Client: An arginine on a target helix meets both chains of my antibody Fv. The target is a LAGLIDADG homing endonuclease domain-containing protein.

Target sequence: MLFVKLEPGYILGFVEGEGTFNLVRYPEGRIRPQFLVFNTNREILESIKETLKVNAPIFEVSRVEDLIKRTKNTYRLQVRSKEDLVKVVRFFEKRRPIVKRDDYKIFKDCFDNWITKR

Starting design: VH: EVQLVESGGGLVQPGGSLRLSCAASGFSVSDYWIHWVRQAPGKGLEWVASIYAGSGVTYYADSVKGRFTISADTSKNTAYLQMNSLRAEDTAVYYCARNGDDEFLMDFAYWGQGTLVTVSS VL: DIQMTQSPSSLSASVGDRVTITCRASQSIGSFLAWYQQKPGKAPKLLIYSASSLQSGVPSRFSGSRSGTDFTLTISSLQPEDFATYYCQQTVNMPKLTFGQGTKVEIK

This is the structural model for those sequences.
């Protein structure tokens, strides 16, 4: 099933509100960049995934507070692979975040260091 | 259809300046990365600089950083390479290139014919 | 920086030969590699993008493959118009795009 291809400006605006650029520390000491998008609507995350051409997983996230309040679960698109993050960088280098500018810079610097190191 | 035409090459003394132009047709320069790649006589290809005019993002090779400036004028659909403090090792044919239609790839699908820059006393 | 090591630097071959050219990346670049052909006095021409995808209008005798960080351009049956210099390029790191040093294919 094909999901709707989203306009680039829509994705940028969505990510400014619902997205995260940050770093992950692995137990062995490696630090890697990641890109996350959260939403209660799985279908919008699938459309973002399709538009960015990433293969990243979408996880269902259940919190005790959500279960107690009987609210919908949140979904998380989680982008961590080098090949997928190249595509994330390609998208946002053409459309730089304003709200998340500093987070994106830290993410991008980590990505550049990872992609250029042995 | 898609065309890139370089101009502005010539003979210049060391320490001099030149401005190269890359006139584009068949697409808007604001929608693609434009690259400059040079090739010294008898040598390989060396990437020089890139610009995405839509966001204003630029990148430079270490060998030219601080001396060369890439820019674009979207009203003229033209990219530029301002080359200052030229050195003998900058002697090369300068090509401009555009990436292909898949924005997530950075293959250089279209090239101009090149313009020769000679830096000699 | 990502170094692209091409081999051989030159080779001699006859029309009809199977020709292989290799390019090794100094680190993982996924499938973000392009191959170009350049004839004397002409601009480079894109042959292969994304390691193995054939550019429109390029003859099917050209193919690309990847094994880890080793990339291969193959010409299954060399034609007279294929005598040229071939370059690989990593397309993963925008701030420092790099080409291999080139492989010249000459007539034997």
């Amino acid at each position: 099933m094909l999901f709707v291809k989203l306009e680039p400006g829509y994705i940028l605006g969505f990510v400014e509100g619902e997205g995260t650029f940050n770093l992950v520390r692995y137990p062995e000491g490696r630090i890697r960049p990641q890109f996350l998008v959260f939403n209660t609507n799985r279908e919008i995350l699938e459309s973002i995934k399709e538009t960015l051409k990433v293969n990243a997983p979408i996880f269902e996230v259940s919190r005790v507070e959500d279960l107690i309040k009987r609210t919908k679960n949140t979904y998380r698109l989680q982008v961590r692979s080098k090949e997928d993050l190249v595509k994330v960088v390609r998208f946002f280098e053409k459309r730089r975040p304003i709200v998340k500018r500093d987070d994106y810079k830290i993410f991008k610097d980590c990505f550049d260091n990872w992609i250029t190191k042995r | 259809e898609v065309q890139l035409v370089e101009s502005g090459g010539g003979l210049v003394q060391p320490g001099g300046s030149l401005r190269l132009s890359c006139a584009a047709s068949g697409f808007s320069v604001s929608d693609y990365w434009i690259h400059w790649v040079r090739q010294a006589p008898g040598k390989g290809l060396e990437w020089v600089a890139s610009i995405y005019a839509g966001s204003g993002v630029t990148y430079y090779a270490d060998s030219v950083k601080g001396r060369f400036t890439i820019s674009a004028d979207t009203s003229k659909n033209t990219a530029y390479l301002q080359m200052n403090s030229l050195r003998a090792e900058d002697t090369a044919v300068y090509y401009c290139a555009r990436n292909g239609d898949d924005e997530f790839l950075m293959d250089f699908a279209y090239w101009g014919q090149g313009t020769l820059v000679t830096v000699s006393s | 920086d990502i170094q692209m090591t091409q081999s051989p630097s030159s080779l001699s071959a006859s029309v009809g030969d199977r020709v292989t050219i290799t390019c090794r990346a100094s680190q993982s670049i996924g499938s973000f590699l392009a191959w170009y052909q350049q004839k004397p006095g002409k601009a480079p021409k894109l042959l292969i993008y994304s390691a193995s995808s054939l550019q429109s209008g390029v003859p099917s005798r050209f193919s690309g493959s990847r094994s880890g960080t080793d990339f291969t351009l193959t010409i299954s049956s060399l034609q007279p118009e294929d005598f040229a210099t071939y370059y690989c390029q990593q397309t993963v790191n925008m701030p420092k795009l790099t080409f291999g040093q080139g492989t010249k294919v000459e007539i034997k």

Consultant: That is R90, numbering sequentially along each chain. It hydrogen-bonds to the backbones of VH F104, VL T91 and VL V92. Every structure and binding outcome here is computed rather than measured.

Client: VL F32, in CDR-L1, packs against target E83, V86 and K87. Is this binder improved by F32Y?

Consultant: It appears not; predicted binding worsens sharply. No reliable pose emerges. Perhaps the added hydroxyl finds no room against the helix.

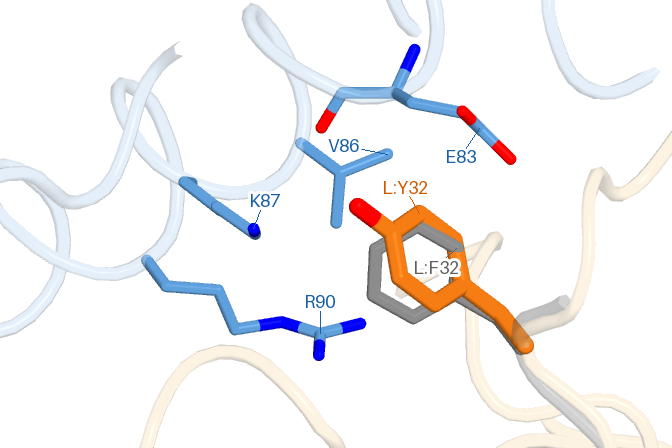
VL F32Y overlaid on the earlier pose near target E83, V86, K87 and R90, with the old side chain gray, the new orange and target residues blue. Each close-up shows one of several predicted models, with close polar atoms joined by dashes; the text counts only contacts that most of the models share.

Client: Next door, the backbone of VL S31 hydrogen-bonds to target E83. Evaluate S31N: better, worse or equivalent?

Consultant: About equivalent, as modelled. Asparagine only grazes E83, suggesting that the hydrogen bond contributes little.

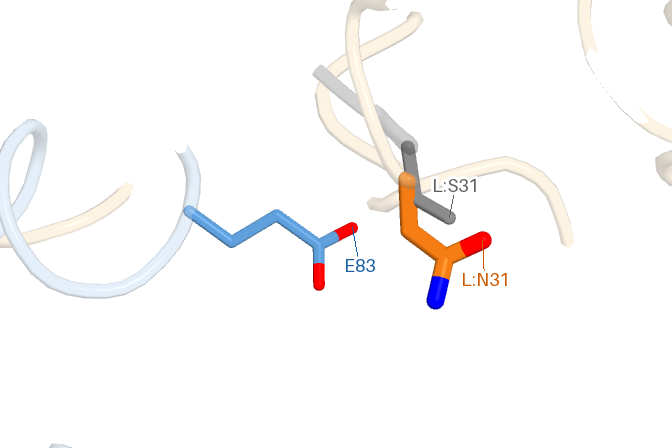
VL S31N beside target E83.

Client: VH Y59, in CDR-H2, hydrogen-bonds to target E93. What follows from VH Y59F together with VL F32L, on the E83, V86 and K87 patch?

Consultant: Decline, and the predicted drop is large. The docking becomes uncertain. This candidate removes both a hydroxyl and an aromatic ring, so neither loss can be blamed alone.

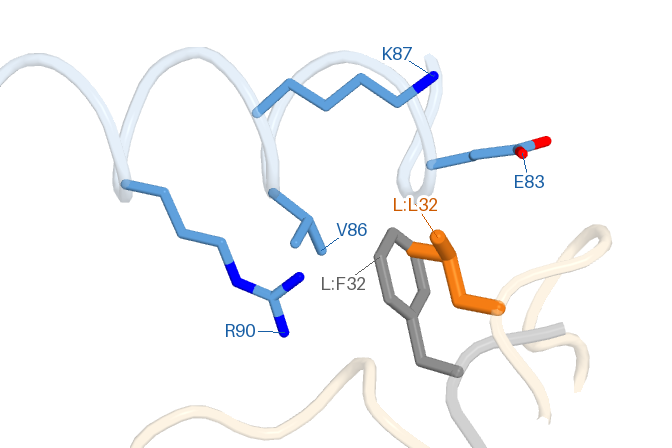
VL F32L with target E83, V86, K87 and R90.

Client: Does VL F32V alone, on that same patch, sacrifice binding strength?

Consultant: Yes, a great deal in the prediction, again without a dependable pose. Valine is probably too short. Given the tyrosine result, the site seems to suit phenylalanine's particular shape.

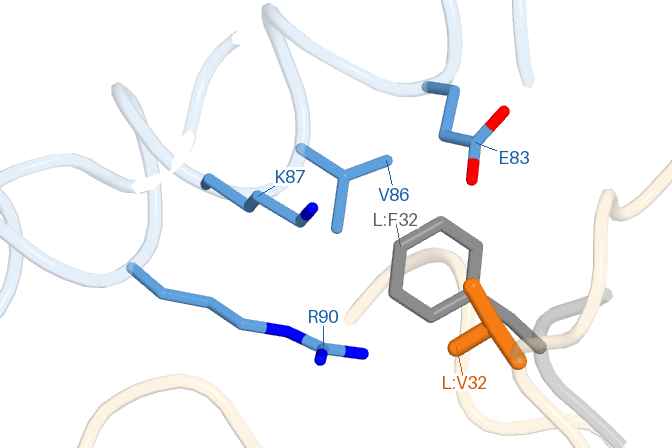
VL F32V with target E83, V86, K87 and R90.

Client: VL V92, in CDR-L3, packs on target I115 besides its backbone bond to R90. Give me a call on VL V92G plus VH Y59G, at the E93 contact: keep, cut or indifferent?

Consultant: Cut; expected binding is far worse, and the complex has no trustworthy arrangement. Glycines remove side chains and may loosen both loops, but their effects cannot be separated.

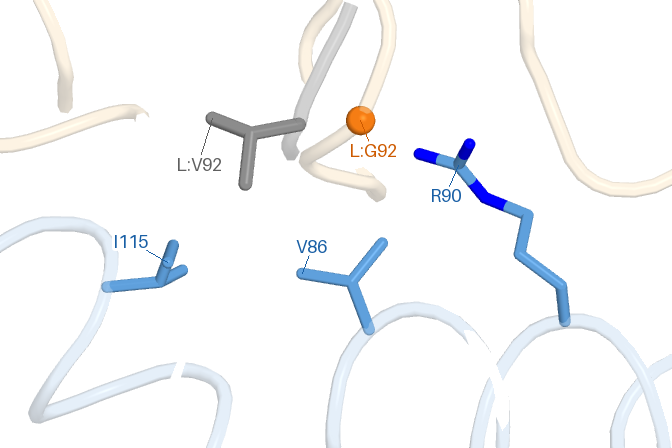
VL V92G overlaid on the earlier pose near target V86, R90 and I115.

Client: VL P95, also in CDR-L3, only brushes target K108 and D112. Is the binder improved by P95E?

Consultant: It appears so in the prediction, and this candidate replaces the starting design as the incumbent. Glutamate forms a salt bridge with K108. That polar contact plausibly outweighs its proximity to the target's like-charged E93 and D112, and the loss of VL V92 packing on I115.

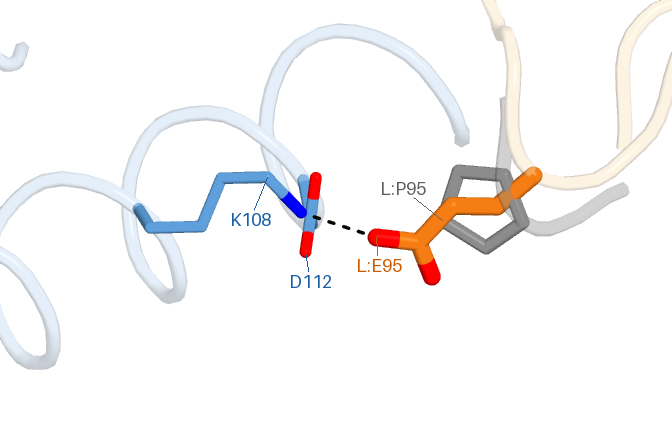
VL P95E with target K108 and D112.

Client: VH F104, in CDR-H3, lies against target L52, K53, K87 and F91. How do you evaluate F104D?

Consultant: A far worse binder, as computed. The backbone bond to R90 survives, but the packing vanishes, and added R90 contacts from VL F32 and T91 do not compensate. Despite its lysines, this patch apparently needs a nonpolar surface.

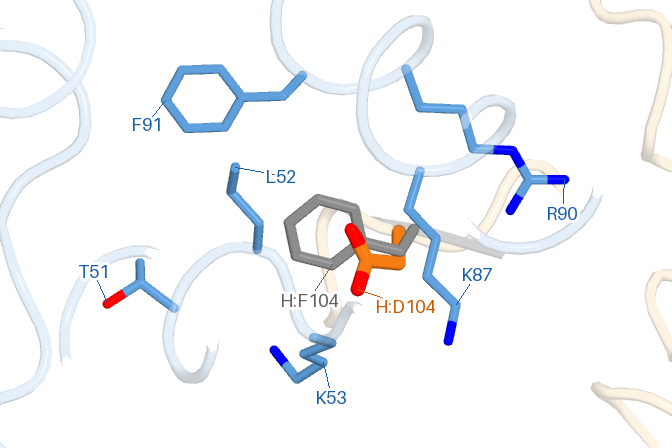
VH F104D among target T51, L52, K53, K87, R90 and F91.

Client: A verdict on VH Y59P, at the tyrosine bonded to target E93?

Consultant: Decline, the prediction says. Proline makes no lasting target contact, and VH M106 stops packing on R90, although VL Q27 and F32 gain contacts. Losing the bond to E93 is a likely cost, and proline may also strain the backbone.

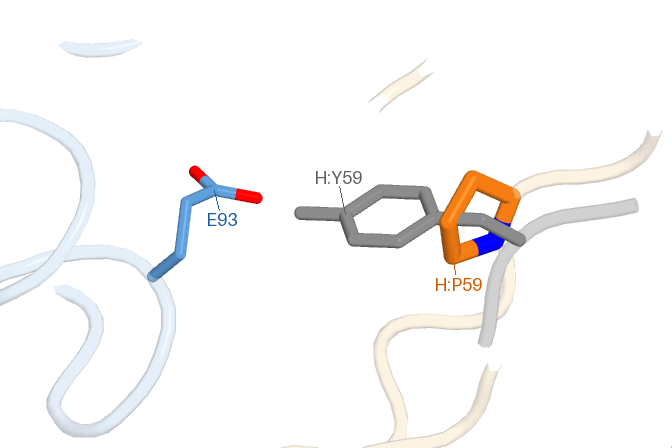
VH Y59P near target E93.

Client: VH V57, in CDR-H2, packs on target R96, while VL G30, in CDR-L1, scarcely meets E83. Does combining VH V57S and VL G30F sacrifice strength?

Consultant: No, predicted strength improves, and both join VL E95 in the new incumbent. Serine hydrogen-bonds to R96 and the backbone of E93, while phenylalanine packs on K82 and E83. VH Y59 also gains a bond to K108, though VL S28 loses its bond to K82. A small hydroxyl seems suited to the polar patch, and a ring to the helix's long side chains, but the credit belongs to the pair.

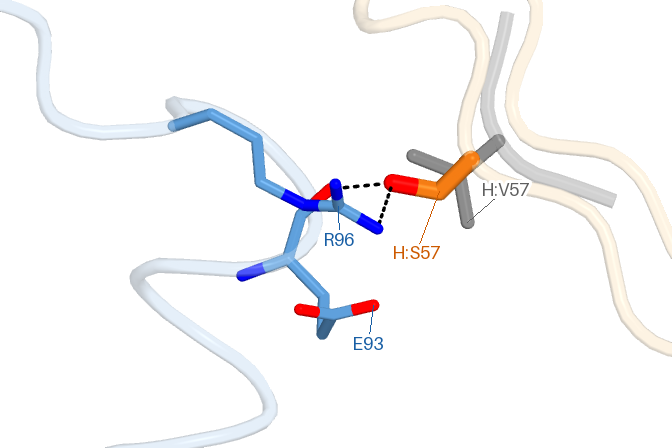
VH V57S with target E93 and R96.

Client: Nearby, VH S55 hydrogen-bonds to the target's E93 backbone and packs on K94. What is your call on S55I?

Consultant: Cut; modelled binding worsens. Isoleucine packs on K94 and R96 but cannot make the side-chain hydrogen bond, and VH E103 loses its backbone bond to K94. Extra packing seems a poor trade for those bonds.

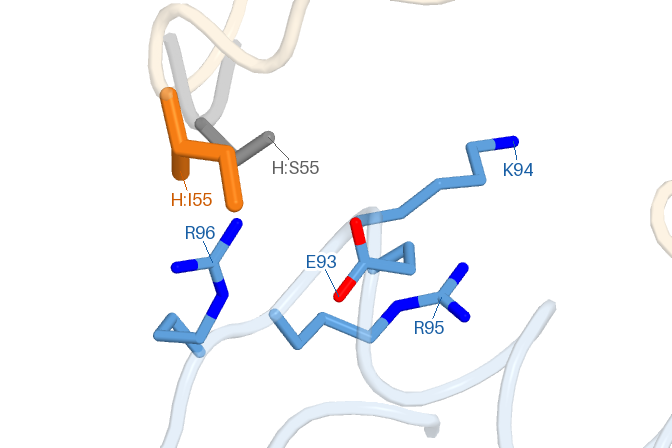
VH S55I beside target E93, K94, R95 and R96.

Client: VL F30 now rests on target K82 and E83. Is F30L an improvement?

Consultant: It appears not; predicted binding weakens. Leucine touches the same residues, perhaps less fully than a flat ring. VL Q27 gains contacts with T116 and R118, but VH Y59 loses K108 and VL V92 loses I115, so the cost may not be purely local.

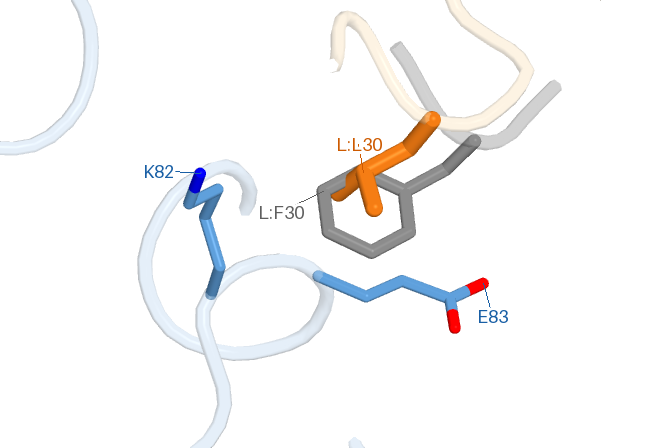
VL F30L against target K82 and E83.

Client: Return to VH F104, on target L52, K53, K87 and F91. Is F104W better, worse or equivalent?

Consultant: Worse, by prediction. Tryptophan keeps the backbone bond and most of the packing, exchanging K87 for R90, while VH Y59 loses its bond to K108. I infer that the larger ring shifts the fit, so nonpolar character alone is not enough.

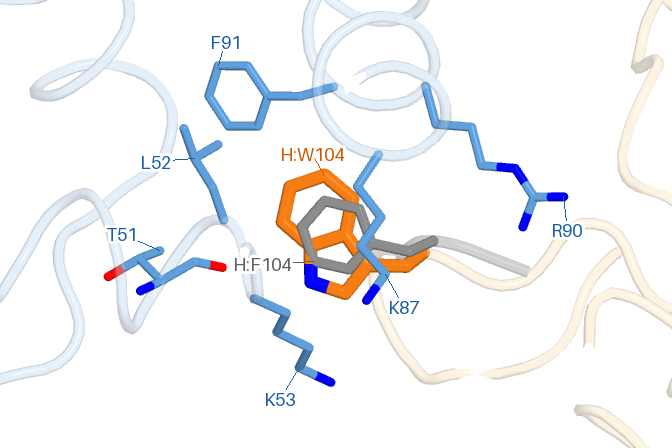
VH F104W among target T51, L52, K53, K87, R90 and F91.

Client: In the incumbent, VH Y59 hydrogen-bonds to both target E93 and K108. Describe Y59Q.

Consultant: Decline, as modelled. Glutamine makes neither bond and only skims E93, and VL M94 stops packing on R90. Tyrosine's rigid reach probably places a polar group where the other residues tried cannot.

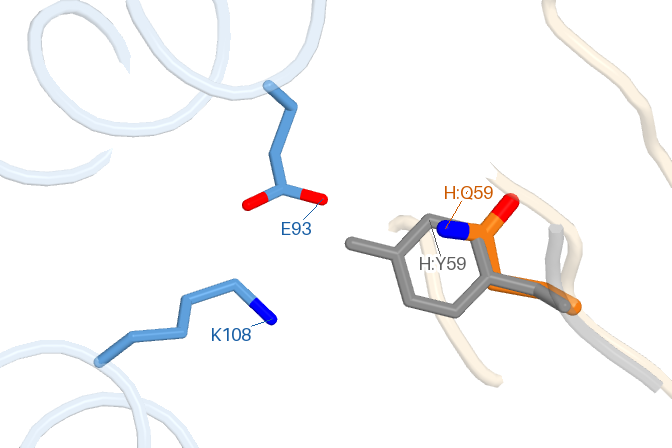
VH Y59Q near target E93 and K108.

Client: VL V92 packs on target I115 and bonds to R90 through its backbone. Does V92I sacrifice strength?

Consultant: No, expected strength is roughly preserved, and the incumbent stays. Isoleucine keeps both contacts and adds packing on V86. Losses elsewhere, including the VH Y59 bond to K108, may offset that gain.

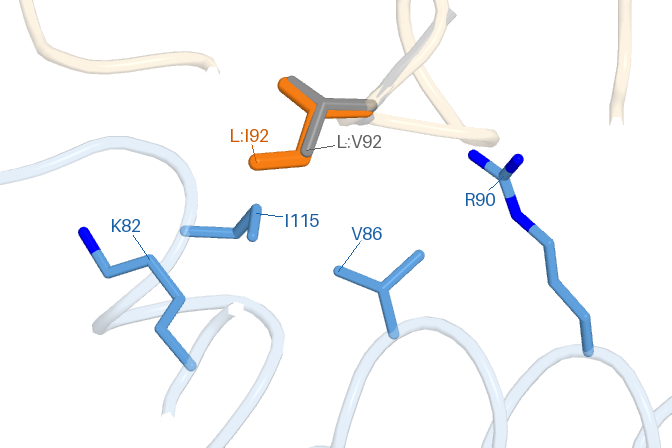
VL V92I with target K82, V86, R90 and I115.

Client: VL E95 forms a salt bridge with target K108 and lies against the like-charged D112. Keep, cut or indifferent on E95N?

Consultant: Keep; predicted binding improves, making this the incumbent. Asparagine gives up the salt bridge and hydrogen-bonds to D112. Like glutamate, it offers a polar contact that proline lacked, but presumably without the repulsion.

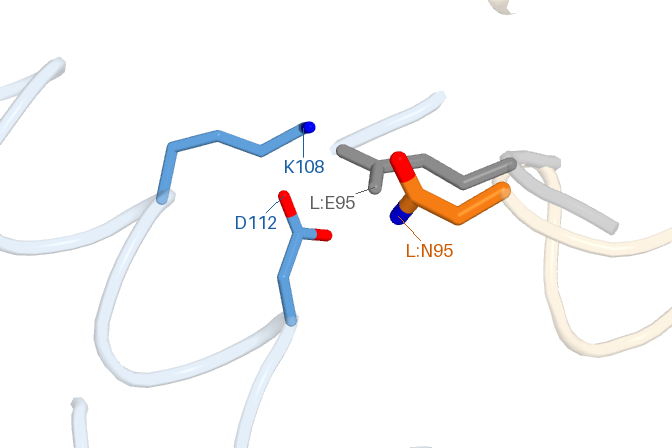
VL E95N with target K108 and D112.

Client: Which design is best overall?

Consultant: That last candidate, carrying VH V57S, VL G30F and VL P95N relative to the start. It is predicted to bind far better than the starting design, with a confidently modelled interface.

Final design: VH: EVQLVESGGGLVQPGGSLRLSCAASGFSVSDYWIHWVRQAPGKGLEWVASIYAGSGSTYYADSVKGRFTISADTSKNTAYLQMNSLRAEDTAVYYCARNGDDEFLMDFAYWGQGTLVTVSS VL: DIQMTQSPSSLSASVGDRVTITCRASQSIFSFLAWYQQKPGKAPKLLIYSASSLQSGVPSRFSGSRSGTDFTLTISSLQPEDFATYYCQQTVNMNKLTFGQGTKVEIK

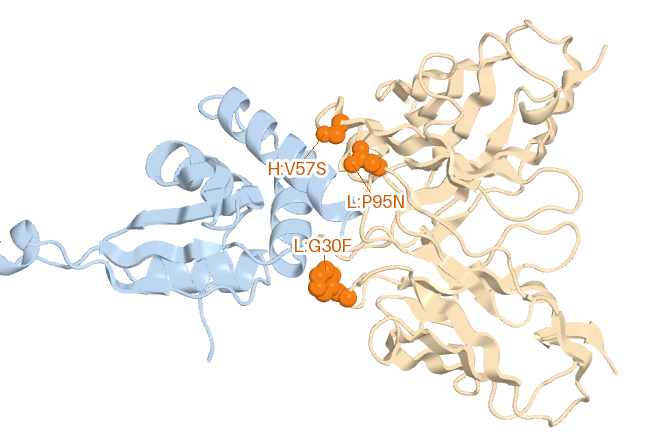
The whole final complex, with the target pale blue, the binder pale orange and side chains that differ from the start as orange spheres.

Client: What does this target want from a binder?

Consultant: The predictions favor phenylalanines against its helices: VH F104 on L52, K53 and K87, VL F32 on V86, and VL F30 on K82 and E83. Target R90 is held by the backbones of VH F104, VL T91 and VL V92, and valine or isoleucine serves at VL 92 against I115.

The polar contacts favor hydroxyls and an amide: VH S55 and S57 for the E93 backbone, S57 also for R96, VH Y59 for E93 and K108, and VL N95 for D112. VH D102 and E103 form salt bridges with K53 and R95, though no candidate tests them.

The predictions argue against resizing the three phenylalanines, putting an acid at VH 104, replacing VH Y59, or trading the VH S55 hydroxyl for bulk. Beside target D112, they prefer a neutral hydrogen-bond donor to another negative charge.